# Mutating a nanobody against a Prevotella Mrr domain protein

The target is a type IV restriction endonuclease Mrr domain-containing protein from Prevotella.

Target sequence: MQIIFNSGWFEYEVAQMVSKWKYAKEIWLNTIYPYNNKYPKNEIDIIVNTGYKLIMIECKTQIYDNTDIDKFNTAVKNYGGLGSKALFITDAKMKPEAIEKCSDNHILSFSMKDFENRQSAQESLFQLLDKELFYINTK

Starting nanobody, numbered sequentially: QVQLQESGGGLVQAGGSLRLSCAVSGILVEDAHMYWYRQAPGKQRELVAIIQTSGVPSYADSAKGRFTISRDNTKNTVYLQMDNLKPEDTAVYYCNAKYGGQRYWGQGTQVTVSS

The two are predicted to dock like this:
Amino acid sequence: MQIIFNSGWFEYEVAQMVSKWKYAKEIWLNTIYPYNNKYPKNEIDIIVNTGYKLIMIECKTQIYDNTDIDKFNTAVKNYGGLGSKALFITDAKMKPEAIEKCSDNHILSFSMKDFENRQSAQESLFQLLDKELFYINTK
Amino acid sequence: QVQLQESGGGLVQAGGSLRLSCAVSGILVEDAHMYWYRQAPGKQRELVAIIQTSGVPSYADSAKGRFTISRDNTKNTVYLQMDNLKPEDTAVYYCNAKYGGQRYWGQGTQVTVSS
């Protein structure tokens, strides 16, 4: 059962976690239902509306290669405007090349596995989000 | 303006250790992803280590277990501790910051490991 829903479970966990962030006014799960087997795959897992910026979030339980980052970058370019932020969240340790690739594409990266527990991961995530909202606006 | 200055390079025998420093001005090191790269003669520049804004380090396979990236926020300085050095570690080592959508480079410091 749980294996079938691992990515969906992680997306839900991230959405619940981000809903506790004080600047998250609305959270939209991109659950655009499919056209049978013709459904497009270019969608954003979570969108957080802060009232003046959108944060687009991609959730992955594992990272097999950098193509996951490329797909997300393409989706961000298709849906993102000026001032939106992109965040790639994973439940796996990120190799430095993946972190570098996110950074070079202006994508924030975050690994739950870098922290001792989910509470400390949540605290670090909120600090990251706080800094990127206020910080990017001042450059 | 953002400036990075590496120091601590030199000549060392195989098996030895060096600590590189990257003094940063114009930004706070905790507000940027901080990188160490290296470039050997005739080779492409390669990533060695990252310390993220969170303080979480990550290492290229060639550096794991031998190199340690760290930072001292009060001195606004990033370090690369290199232990058990090998001749193949001989390169110019560059500090780099990603901040505000831009990358900033130091001038590099030469590390030479003799056999």

All structures and binding effects here come from prediction, and none is measured.

## 1. Q52→S + Y59→F

For Q52→S + Y59→F, the predicted verdict is strongly detrimental. In CDR2 of the starting design, Q52 rests against target I99, while Y59 only grazes target P96. The mutant cannot be placed on the target with confidence. Shortening Q52 may uncover I99, but we cannot separate that from losing the tyrosine hydroxyl.

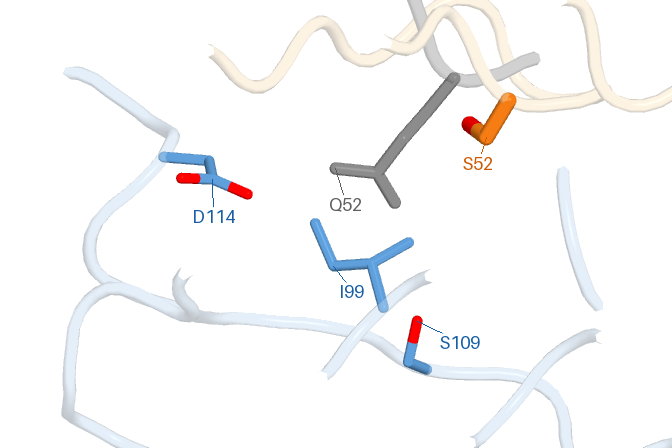
Q52→S near target I99, S109 and D114, with the old side chain gray, the new one orange and target residues blue. Dashes in these pictures mark polar contacts in a single prediction; a bond that most other predictions lack is treated as absent in the text.

## 2. G100→W

G100→W makes the nanobody bind worse in the prediction. This CDR3 glycine just brushes target K139, whereas tryptophan lies against target Y135. The added contact does not explain the loss; perhaps the loop accommodates so large a ring poorly.

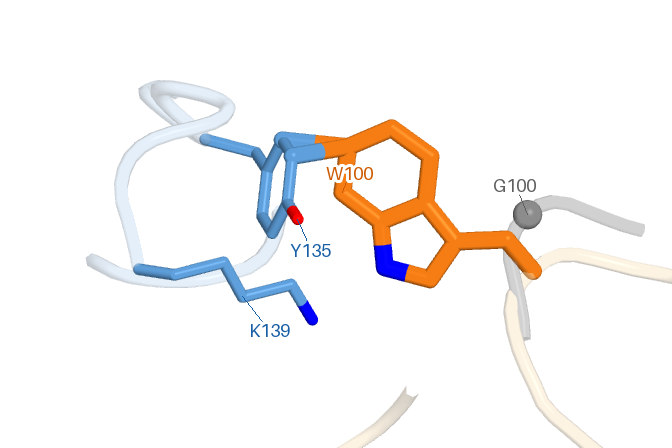
G100→W with target Y135 and K139.

## 3. S58→D

With S58→D applied, binding is expected to fall sharply. S58 in CDR2 hydrogen-bonds to the backbone of target M94 and sits against target P96, and the aspartate mutant has no reliable pose. Pressing a larger, charged group against a nonpolar proline ring is probably costly.

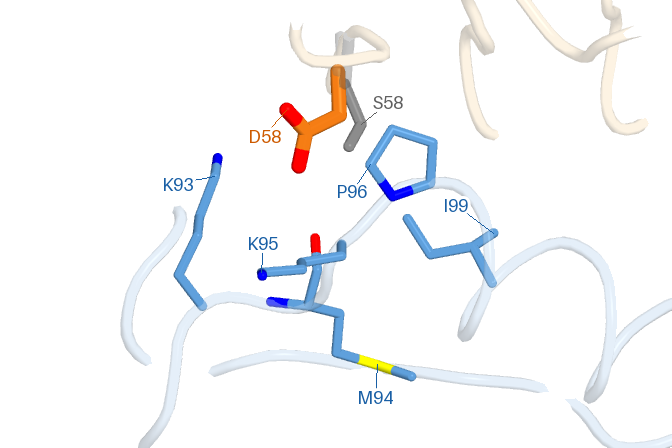
S58→D beside target M94, K95, P96 and I99.

## 4. S54→L

Our model estimates that S54→L boosts binding. The CDR2 serine hardly reaches target S124, but leucine nestles against both S124 and target F110. Covering an aromatic side chain with a hydrophobic one is the likely gain, and this mutant becomes the incumbent.

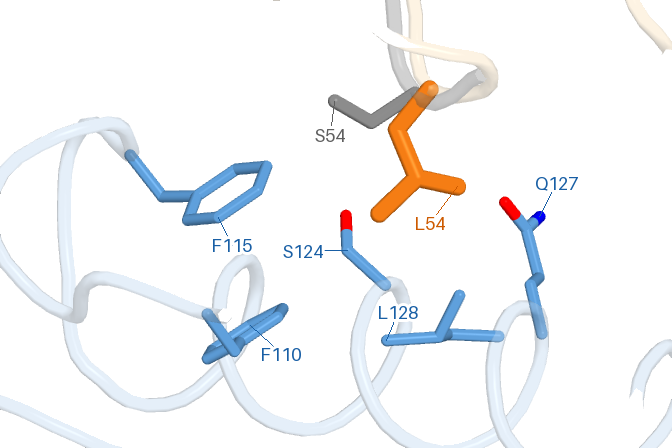
S54→L among target F110, F115, S124 and L128.

## 5. D31→N + Y35→H + Q52→S + G100→L

The computed verdict on D31→N + Y35→H + Q52→S + G100→L is a large loss against the incumbent. In CDR1, N31 gives up the salt bridge to target K131. Y35 lies against target E100 and hydrogen-bonds to target S103, whereas the shorter histidine only skims E100. S52 lets go of target I99, and L100 merely grazes target T138.

Framework Y37 also stops packing against target E100. New contacts, L54 with target L128 and a salt bridge from binder R103 to target E100, do not compensate. I suspect the thinner coverage of target I99 through S103, though no single mutation can be blamed.

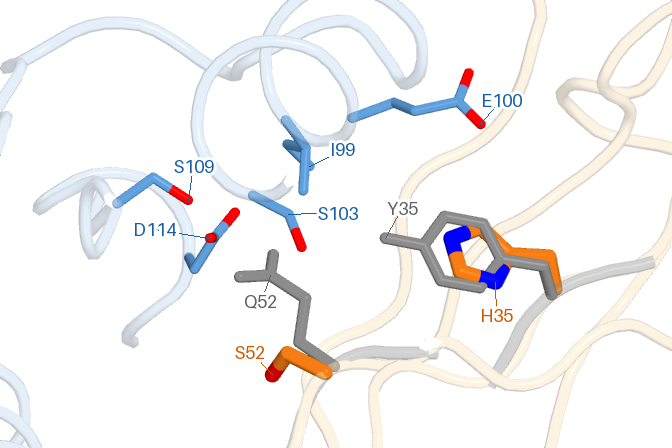
Y35→H and Q52→S with target I99, E100 and S103.

## 6. T53→N + L54→N

T53→N + L54→N yields a poorer predicted binder. In CDR2, position 53 loses its light touch on target L128 and K131. N54 leaves target F110 and only brushes target F115 and S124. Asparagine is about the size of leucine, which suggests that this patch needs nonpolar surface as well as bulk.

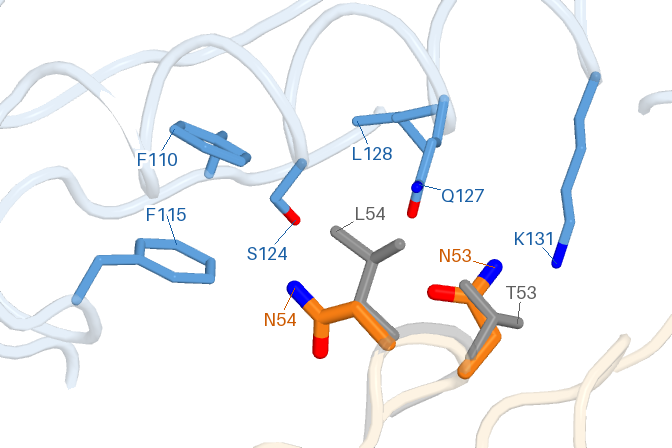
T53→N and L54→N with target F110, S124, L128 and K131.

## 7. L54→N + K98→N + Y99→W + G100→L

With L54→N + K98→N + Y99→W + G100→L, binding is presumably reduced. N54 again abandons target F110, and V56 comes off target F115. In CDR3, K98 trades a salt bridge to target D104 and a hydrogen bond to the target S103 backbone for asparagine's hydrogen bond to S103.

Positions 99 and 100, without steady contacts in the incumbent, now both reach target Y135, W99 by hydrogen bonding and L100 by packing. D31 also settles against target K131. These gains apparently fail to offset the losses.

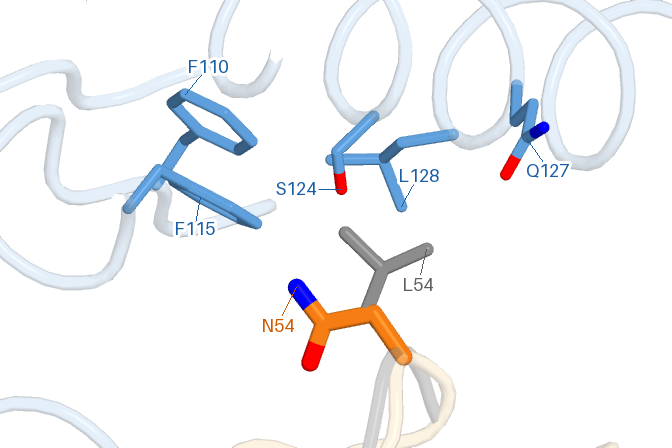
L54→N with target F110, F115 and S124.

## 8. K98→A + G101→N

Our model estimates that K98→A + G101→N strengthens binding. Alanine surrenders the lysine's salt bridge to target D104 and its backbone hydrogen bond, leaving a faint contact with target S103. Farther along CDR3, G101 only skims target H106, while asparagine both packs against it and hydrogen-bonds to it. S58 loses its bond to the target M94 backbone.

The gain could come from engaging H106, from no longer confining a flexible lysine, or both. The pair joins L54 in the incumbent.

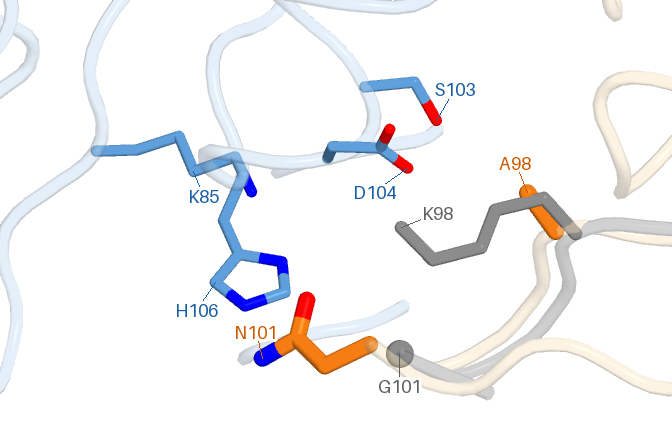
K98→A and G101→N with target S103, D104 and H106.

## 9. G100→P + R103→L

For G100→P + R103→L, the predicted verdict is severely detrimental, and no dependable pose emerges. G100 has only a glancing contact with target Y135, but proline would restrict the CDR3 backbone. Leucine, meanwhile, cannot replace binder R103 in its salt bridge with target D104. Either could be responsible.

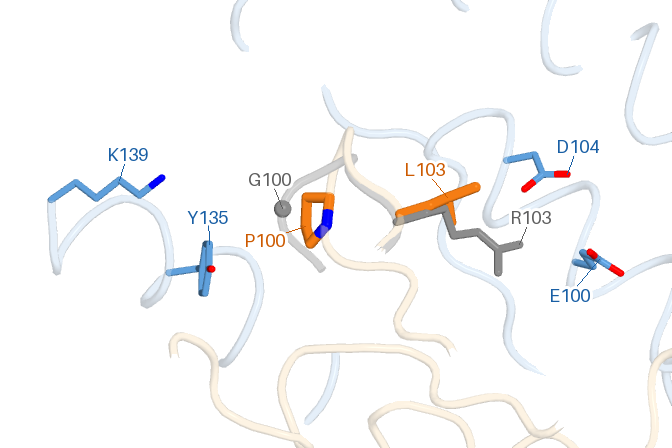
G100→P and R103→L with target E100, D104 and Y135.

## 10. S58→T + Y59→N

S58→T + Y59→N makes the modelled binding worse. Threonine keeps the serine's contact with target P96 and adds target I99, while N59 grazes P96 just as tyrosine does. The contacts offer no clear reason for the decline.

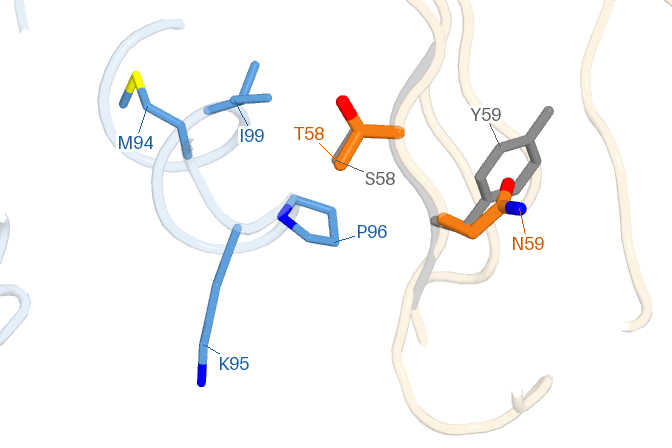
S58→T and Y59→N with target P96 and I99.

## 11. D31→N

With D31→N applied, binding is presumably maintained. The salt bridge to target K131 becomes a hydrogen bond, and the amide makes another to the backbone of target I136. The exchange looks about even, so the charge seems dispensable. The incumbent keeps D31.

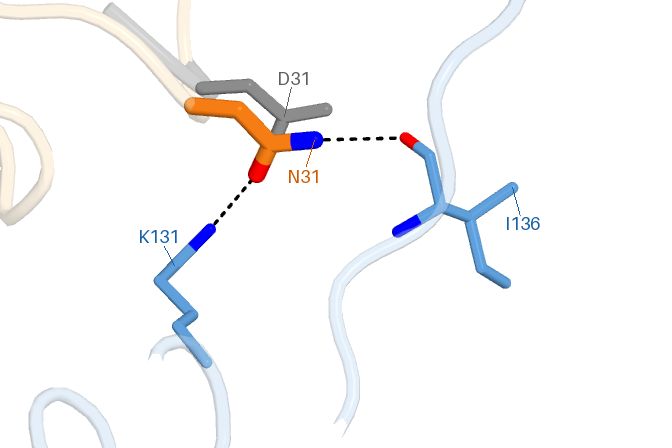
D31→N with target K131 and I136.

## 12. Y35→R + I50→Y + V56→E + Y99→F

Our model estimates that Y35→R + I50→Y + V56→E + Y99→F greatly diminishes binding, with no trustworthy placement on the target. In the incumbent, Y35 engages target E100 and S103, I50 covers target P96 and I99, V56 leans on target D114 and F115, and Y99 brushes target Y135. Tyrosine at 50 may be too large, glutamate may repel D114, and arginine lacks the ring of Y35. These possibilities remain entangled.

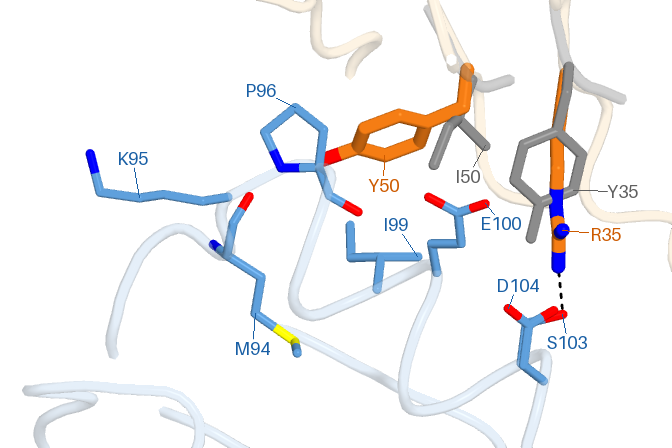
Y35→R and I50→Y with target P96, I99, E100 and S103.

## 13. G100→Q

The computed verdict on G100→Q is inconsequential. Glutamine, like glycine, makes only passing contact with target Y135. The loop evidently has room for a flexible polar side chain but gains nothing from it, and the incumbent stands.

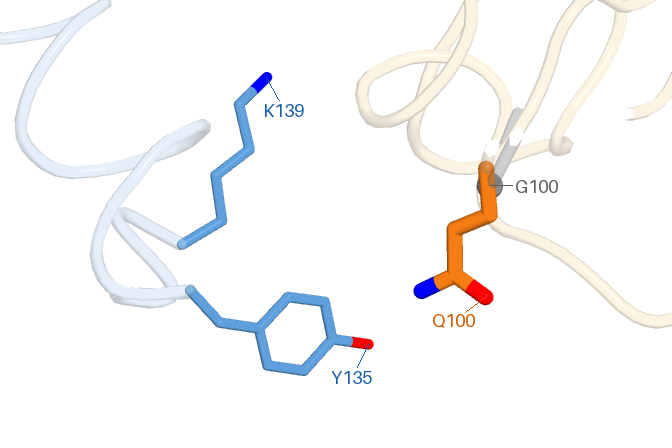
G100→Q with target Y135 and K139.

## 14. D31→N + H33→N + T53→V + Y99→F

D31→N + H33→N + T53→V + Y99→F makes a better predicted binder. N31 again hydrogen-bonds to target K131 in place of the salt bridge. Also in CDR1, H33 only grazes target I99 and S103, whereas asparagine hydrogen-bonds to S103.

Swapping threonine's hydroxyl for a methyl lets V53 pack against target L128 and K131, previously light contacts, and L54 now reaches L128 too. F99 turns a marginal contact into packing on target Y135 and N137. N101 loses its hydrogen bond to target H106 but stays against the ring.

Since D31→N alone is neutral, the benefit probably involves the other mutations, though none is isolated. All four enter the incumbent.

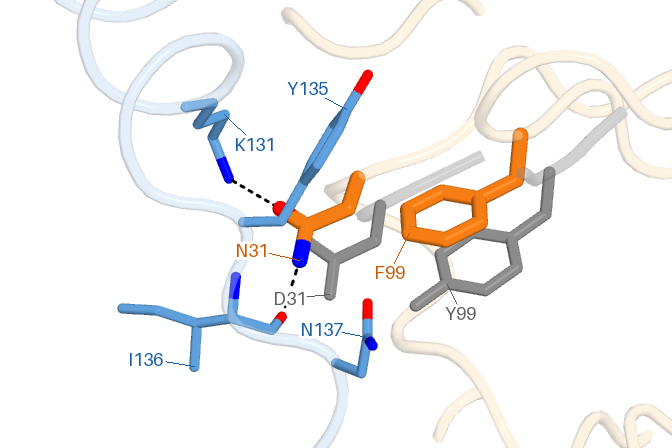
D31→N and Y99→F with target K131, Y135, I136 and N137.

## 15. I50→T + S58→F

With I50→T + S58→F applied, expected binding drops steeply. Isoleucine covers target P96 and I99, but the smaller, more polar threonine just grazes I99. F58 extends beyond the serine's P96 contact to target M94 and I99, while V56 loses target F115. The ring may displace CDR2 without making up for the missing isoleucine.

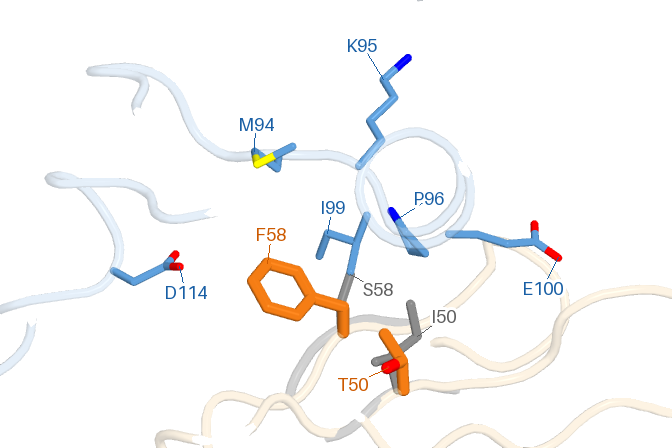
I50→T and S58→F with target M94, P96 and I99.

## What the target wants

The best design overall is mutant 14, carrying D31→N + H33→N + T53→V + S54→L + K98→A + Y99→F + G101→N. It is predicted to bind far better than the starting nanobody, with a confidently modelled interface.

Final sequence: QVQLQESGGGLVQAGGSLRLSCAVSGILVENANMYWYRQAPGKQRELVAIIQVLGVPSYADSAKGRFTISRDNTKNTVYLQMDNLKPEDTAVYYCNAAFGNQRYWGQGTQVTVSS

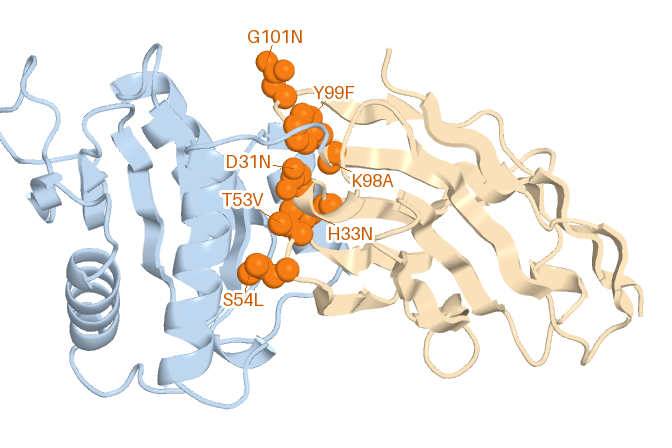
The final complex, with the target pale blue, the binder pale orange and side chains that differ from the start as orange spheres.

The predictions favor preserving the grip on the target helix running from P96 to D104. Binder L47, I50 and Q52 cover its nonpolar P96 and I99, with a small serine at 58 alongside. The tyrosines at binder 35 and 37, together with N33, supply hydrogen bonds to target E100 and S103, and binder R103 pairs with target D104.

They also favor aliphatic side chains at binder 53, 54 and 56, facing target F110, F115 and L128. Leucine at 54 is the one gain demonstrated in isolation. Around the edge, the preferred design sets an aromatic F99 against target Y135 and N101 against target H106, with a small alanine at 98. Either aspartate or asparagine at binder 31 suits target K131.

The clearest things to avoid are aspartate at binder 58 and tryptophan at binder 100. Asparagine at 54, proline at 100, and replacements of Y35, I50, Q52 or R103 also fare poorly in the predictions, though only ever in combination with other mutations.